Biochemist: The target is protein NATD1 from Decapoda: MLAAAGGGRRRVAAAACLTARTMAKAAGQQLNVIHDTHNMEFYVKLGEDKAYLQYDILNPKTKAVDLQHTVVPETFRGQGIGKVLAKEAFEYFIGRDQQMKLTCWYLKKYYKDNPLPQYTEKIIQS

The starting nanobody, numbered sequentially along its chain, is: ELQLVESGGGLVQAGGSLTVSCAASGRLSSDYFLGWSRQAPGKERELVAGIFSDGDLDYADTVKGRFTISRDNAKNTLYLQMNSLKPEDTAMYYCAAGDIPDGDGFKEYWGQGTQVTVSG

Folding the sequences together gives this model.
């Protein structure tokens, strides 16, 4: 089998898109949670509908992020998808030793309801 | 659907006080948040004060002790009492609400904003 040689300087876009295969379960159906590093969002899709958590880079030197929007459309209602997105985002940035600012009332609510020590360590307080 | 209308913004001198209001029309579930955010020109949006359905309050450190969030359930109105205002408090103030029914049917609603300008 011929392996393609890696052209390390050829494309930045290939390094900017990361797909995480974490499964969200809703009503007996499993859906992939996708992390798009180019558009800076975690999302789940079902047909034309998309639930997502969007972030931005808060500080390029420290790599801290600002978690800004969580949107769960009506077709995902009652299935815990927002909690899955929040958990996935928190675990991702914690695992990369990145601090998180919460500029989203839903994520403040999620943290308030789930005040785990590892979250508190990485969430930028007030 | 829930609609939010802010009012009460205006020009005030540093050290002064102002109350902004957010009239809501519609209903929230038993699990929700209500809050105020602000954005000054050329700056990122920031959360200012929030109240959750269980009565818990959240304030940004920059306003703690000066601002008080409250809700009048009978009038379905959210208030932000702002005291000891500083020029740094100048911003467009937005009311926000989120309906978070059990199982996460989250919807977020925003008002059009009301301008607060602190001179001096």
């Amino acid at each position: 089998m011929l392996a393609a040689a890696g052209g390390g300087r050829r494309r930045v876009a290939a390094a900017a898109c990361l797909t995480a295969r974490t499964m969200a379960k809703a009503a007996g159906q499993q859906l992939n949670v996708i992390h798009d590093t180019h558009n800076m969002e975690f999302y789940v899709k079902l047909g034309e509908d998309k639930a997502y958590l969007q972030y931005d880079i808060l500080n390029p030197k420290t790599k801290a992020v600002d978690l800004q929007h969580t949107v769960v459309p009506e077709t995902f209602r009652g299935q815990g998808i927002g909690k899955v997105l929040a958990k996935e985002a928190f675990e991702y940035f914690i695992g990369r030793d990145q601090q998180m600012k919460l500029t989203c009332w839903y994520l403040k609510k999620y943290y308030k309801d789930n005040p785990l020590p590892q979250y508190t360590e990485k969430i930028i307080q007030s | 659907e829930l609609q939010l209308v802010e009012s009460g913004g205006g020009l005030v001198q540093a050290g002064g006080s102002l109350t902004v209001s957010c009239a809501a029309s519609g209903r929230l579930s038993s699990d929700y948040f209500l809050g105020w955010s602000r954005q000054a020109p050329g700056k990122e949006r920031e959360l200012v004060a929030g109240i959750f359905s269980d009565g818990d309050l959240d304030y940004a450190d920059t306003v703690k002790g000066r601002f008080t969030i409250s809700r009048d359930n009978a009038k379905n109105t959210l208030y932000l009492q702002m005291n000891s205002l500083k020029p740094e408090d100048t911003a467009m103030y937005y009311c926000a609400a989120g309906d978070i029914p059990d199982g996460d049917g989250f919807k977020e609603y925003w008002g059009q904003g009301t301008q607060v300008t602190v001179s001096g």

Every structure and binding effect here is computed, not measured. What does G105T do in the binder's CDR3?

Structural biologist: Predicted affinity rises, and this design becomes the reference. Glycine only grazes target R77 and G78, whereas threonine rests against target V72 and R77, probably filling space that glycine leaves empty.

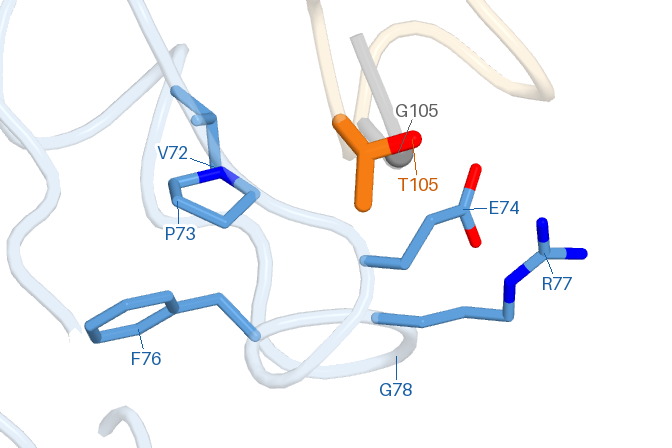
G105T near target V72, R77 and G78, with the old side chain gray, the new one orange and target residues blue. These views use one predicted model apiece and draw its polar contacts as dashes; some don't hold up in repeat predictions, and the text doesn't count them.

Biochemist: What about F52I in CDR2?

Structural biologist: It is predicted to be very harmful, so F52 stays. The phenylalanine lies against target W105, K108, K109 and K112, and a flat ring plausibly suits the tryptophan and the lysines' hydrocarbon stems. With isoleucine, the binder cannot be placed reliably.

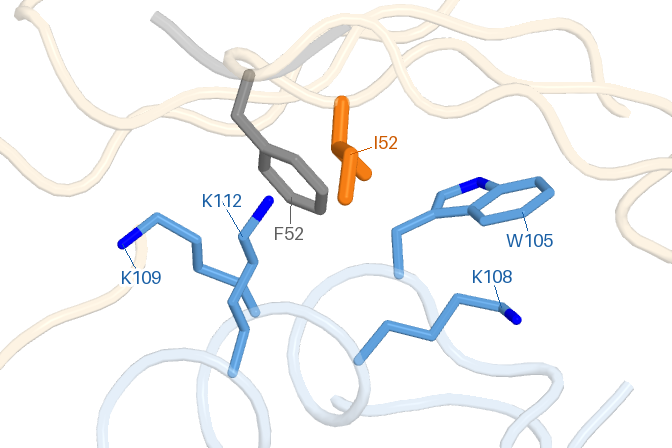
F52I with target W105, K108, K109 and K112.

Biochemist: And F33I in CDR1?

Structural biologist: That mutation is predicted to be helpful and joins G105T in the reference. Phenylalanine touches target W105, while isoleucine also reaches K109. Elsewhere, binder R45 gains a hydrogen bond to the target's T103 backbone, although binder D31 loses its salt bridge to K109 and binder D58 its packing against K108. The branched shape may fit this helix better.

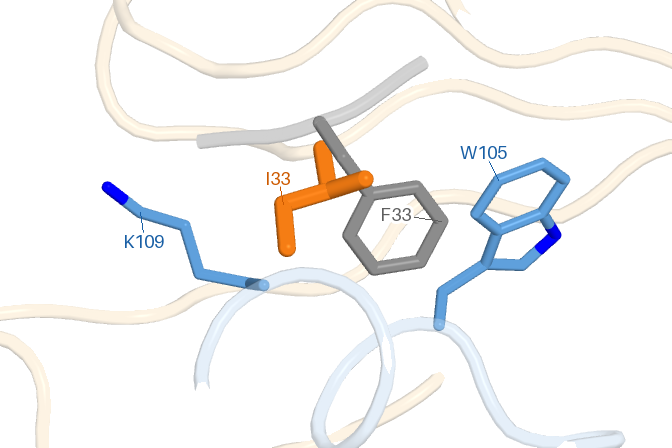
F33I with target W105 and K109.

Biochemist: How does F52W fare?

Structural biologist: Predicted affinity falls sharply, and the reference stands. No trustworthy arrangement emerges to replace phenylalanine's contacts with target W105 and the nearby lysines. Being aromatic seems insufficient, and the larger ring may not fit.

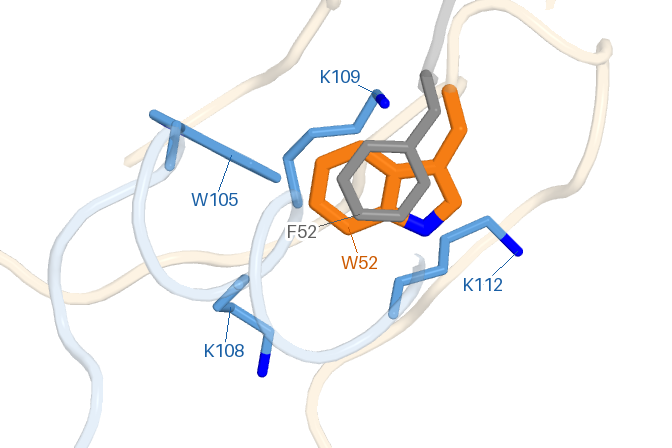
F52W with target W105, K108, K109 and K112.

Biochemist: What happens with F52R?

Structural biologist: It is predicted to be strongly harmful and is dropped. The binder's placement becomes uncertain, but arginine would bring positive charge to where the ring meets target K108, K109 and K112, so repulsion may contribute.

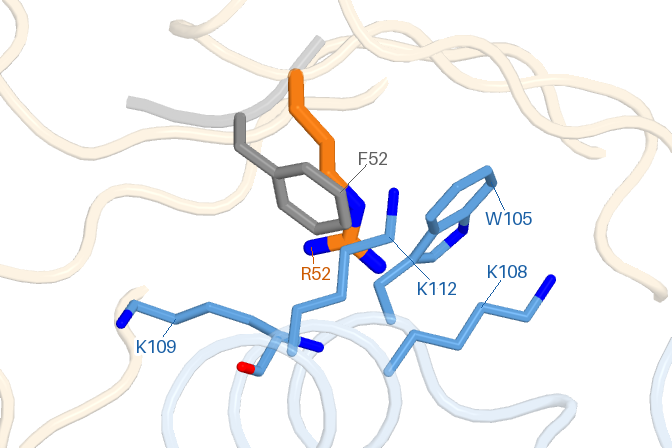
F52R with target W105, K108, K109 and K112.

Biochemist: The next round makes P101I in CDR3. What follows?

Structural biologist: Predicted affinity falls steeply, so proline stays. Both residues touch target R77, so that contact does not explain it. Binder D102 gains contact with R77, and binder D104 with target I81 and G82. However, binder I33, R45 and F52 lose their respective links to target K109, the T103 backbone and W105. Proline's rigidity may hold the loop in a shape that suits the wider interface.

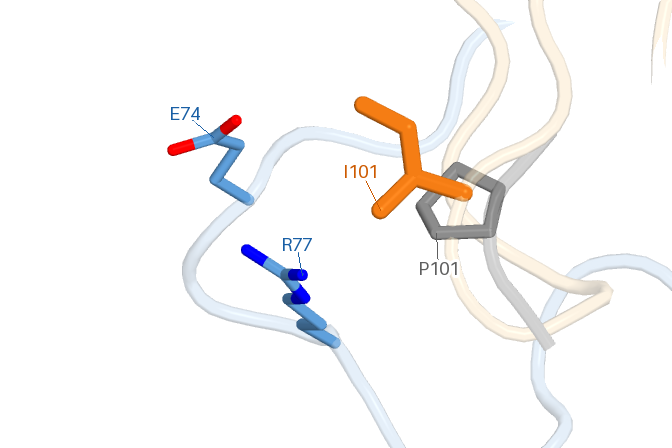
P101I with target E74 and R77.

Biochemist: What about D54P in CDR2?

Structural biologist: It is predicted to be harmless, with no clear gain, so the reference keeps D54. Aspartate forms a salt bridge with target K112, while proline makes no lasting contact. Binder L47 also loses touch with target C104. The bridge appears dispensable, at least with proline here.

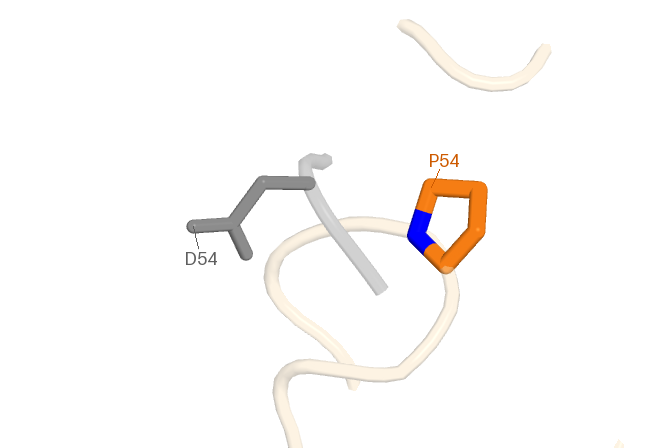
D54P, with the old binder laid onto the new pose and no target residue close enough to draw.

Biochemist: And T105D in CDR3?

Structural biologist: Predicted affinity falls, and threonine is retained. Aspartate still touches target R77 and adds a hydrogen bond to the G78 backbone, but gives up V72. Binder L47 again leaves target C104. Threonine's methyl group against valine may be worth more than a charge near arginine.

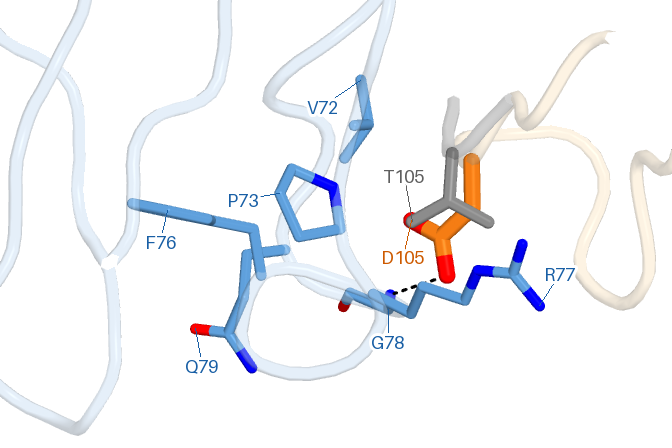
T105D with target V72, R77 and G78.

Biochemist: What does F52T do?

Structural biologist: This mutation is predicted to be very harmful and is not kept. There is no dependable model of the complex. A small polar side chain probably cannot cover the stretch from target W105 to K112 as phenylalanine does.

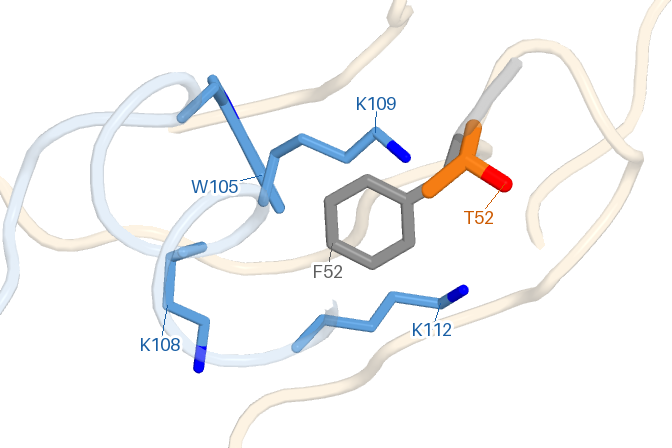
F52T laid onto the earlier design's pose, with target W105, K108, K109 and K112.

Biochemist: How about G50E in CDR2?

Structural biologist: Predicted affinity falls a long way, so glycine remains. It only brushes target W105, and with glutamate the binder finds no convincing position. There may be no room for a long, charged side chain beside that ring, even with target K108 nearby.

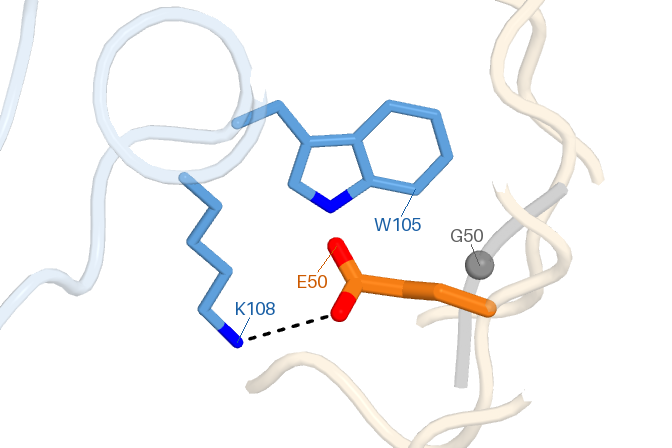
G50E with target W105 and K108.

Biochemist: What comes of D104N in CDR3?

Structural biologist: It is predicted to be harmful, leaving the reference unchanged. Aspartate sits against target G78 and hydrogen-bonds to the backbone of Q79 and G80. Asparagine merely touches G80, and binder L47 loses target C104. A carboxylate is probably the better acceptor for this target loop's backbone NH groups.

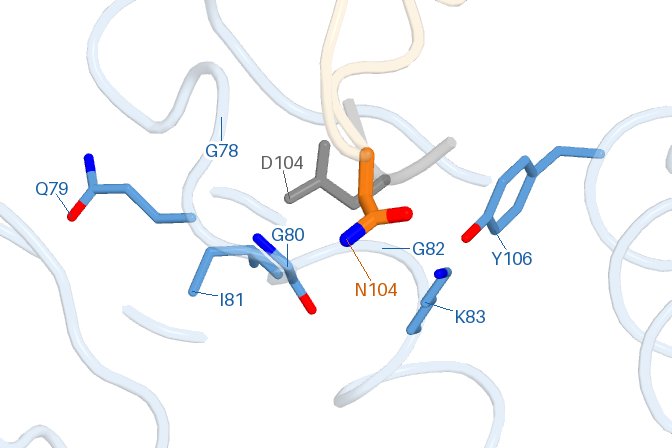
D104N with target G78, Q79 and G80.

Biochemist: And D54G in CDR2?

Structural biologist: Predicted affinity falls, so D54 stays. Its salt bridge to target K112 disappears without replacement, as does binder L47's contact with target C104. Proline loses the same contacts at no evident cost, so they cannot explain the result alone. Glycine may loosen a loop that proline keeps ordered.

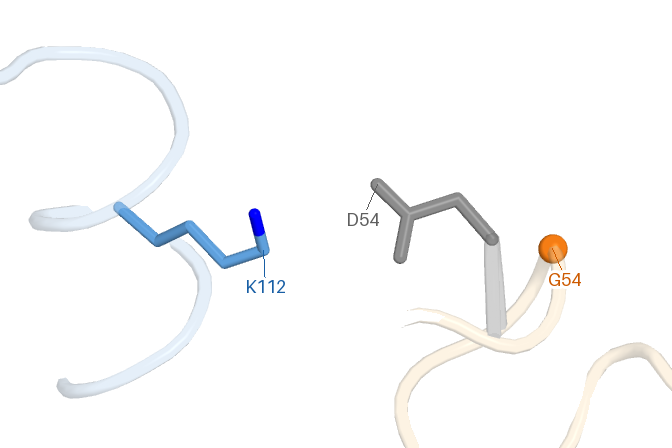
D54G with target K112.

Biochemist: What is the effect of D58Q, also in CDR2?

Structural biologist: It is predicted to be severely harmful and is discarded. Aspartate rests on target W105 and pairs with K108, whereas the glutamine variant has no reliable binding mode. Losing the charge is a likely cause, though the extra length could matter too.

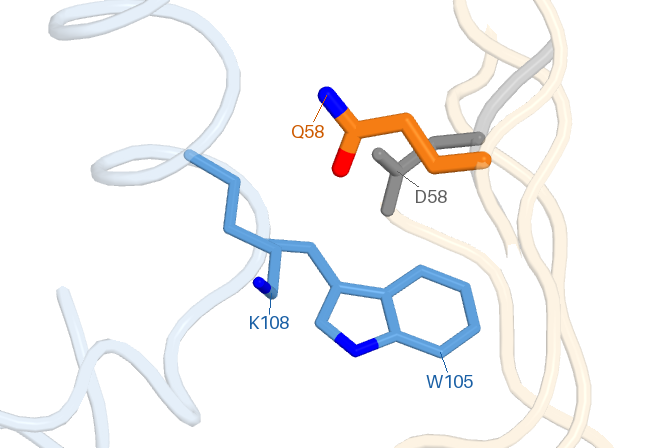
D58Q with target W105 and K108.

Biochemist: How does the round with F52M go?

Structural biologist: Predicted affinity falls sharply, and phenylalanine stays. Methionine keeps target W105 and K112 but misses K108 and K109, while binder L47 loses target C104. A flexible hydrophobic chain apparently cannot replace the ring's broad face.

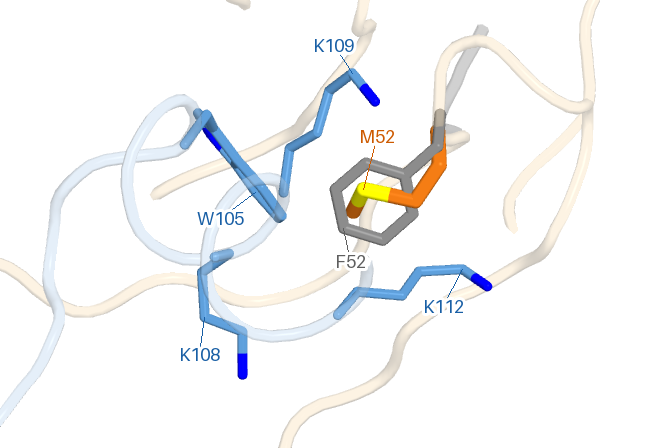
F52M with target W105, K108, K109 and K112.

Biochemist: What about F106Y in CDR3?

Structural biologist: Predicted affinity rises, and the mutation enters the reference. Like phenylalanine, tyrosine lies against the target's own Y106 and shares a backbone hydrogen bond with target V72. It also contacts target T70, which the previous reference's F106 does not. The hydroxyl may extend the ring's reach toward this partly polar neighbor.

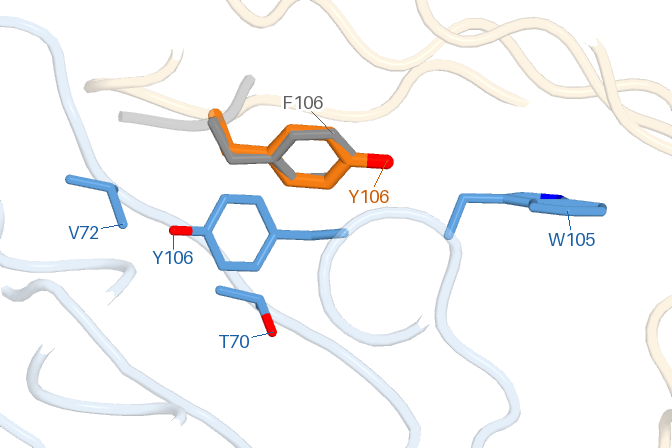
Binder F106Y with target T70, V72 and Y106.

Biochemist: Which design is best overall?

Structural biologist: The one carrying F33I+G105T+F106Y, with a confidently modelled interface and predicted affinity far above the start: ELQLVESGGGLVQAGGSLTVSCAASGRLSSDYILGWSRQAPGKERELVAGIFSDGDLDYADTVKGRFTISRDNAKNTLYLQMNSLKPEDTAMYYCAAGDIPDGDTYKEYWGQGTQVTVSG

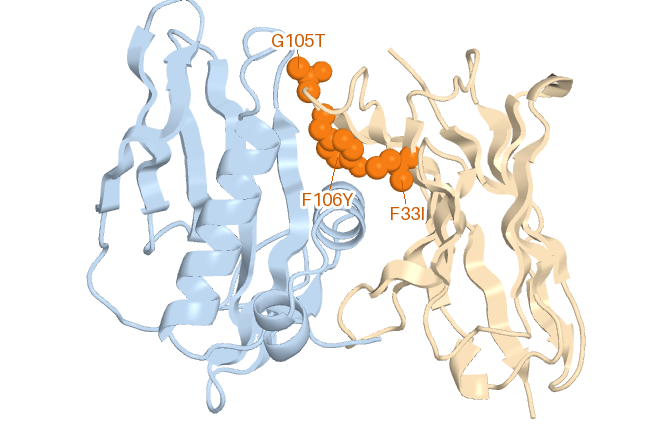
The final complex, with the target pale blue, the binder pale orange and the side chains of F33I+G105T+F106Y as orange spheres.

Biochemist: What does this target want from a binder?

Structural biologist: Along the target helix from W105 to K112, the predictions favor closely fitted hydrophobic side chains bordered by acids. On the binder, that means phenylalanine at 52, isoleucine at 33 and aspartate at 58, which pairs with target K108. Binder R45, L47, D56 and I100 also make contacts on or beside this helix, but their importance is untested.

Along target T70 to G80, they favor a CDR3 with proline at 101, aspartate at 104 to accept backbone hydrogen bonds, threonine at 105 against target V72, and tyrosine at 106.

They disfavor replacing binder F52, whether with isoleucine, tryptophan, arginine, threonine or methionine, and swapping the acids at 58 or 104 for amides. Glutamate at 50, isoleucine at 101 and aspartate at 105 also lower predicted affinity, while binder position 54 tolerates proline but not glycine.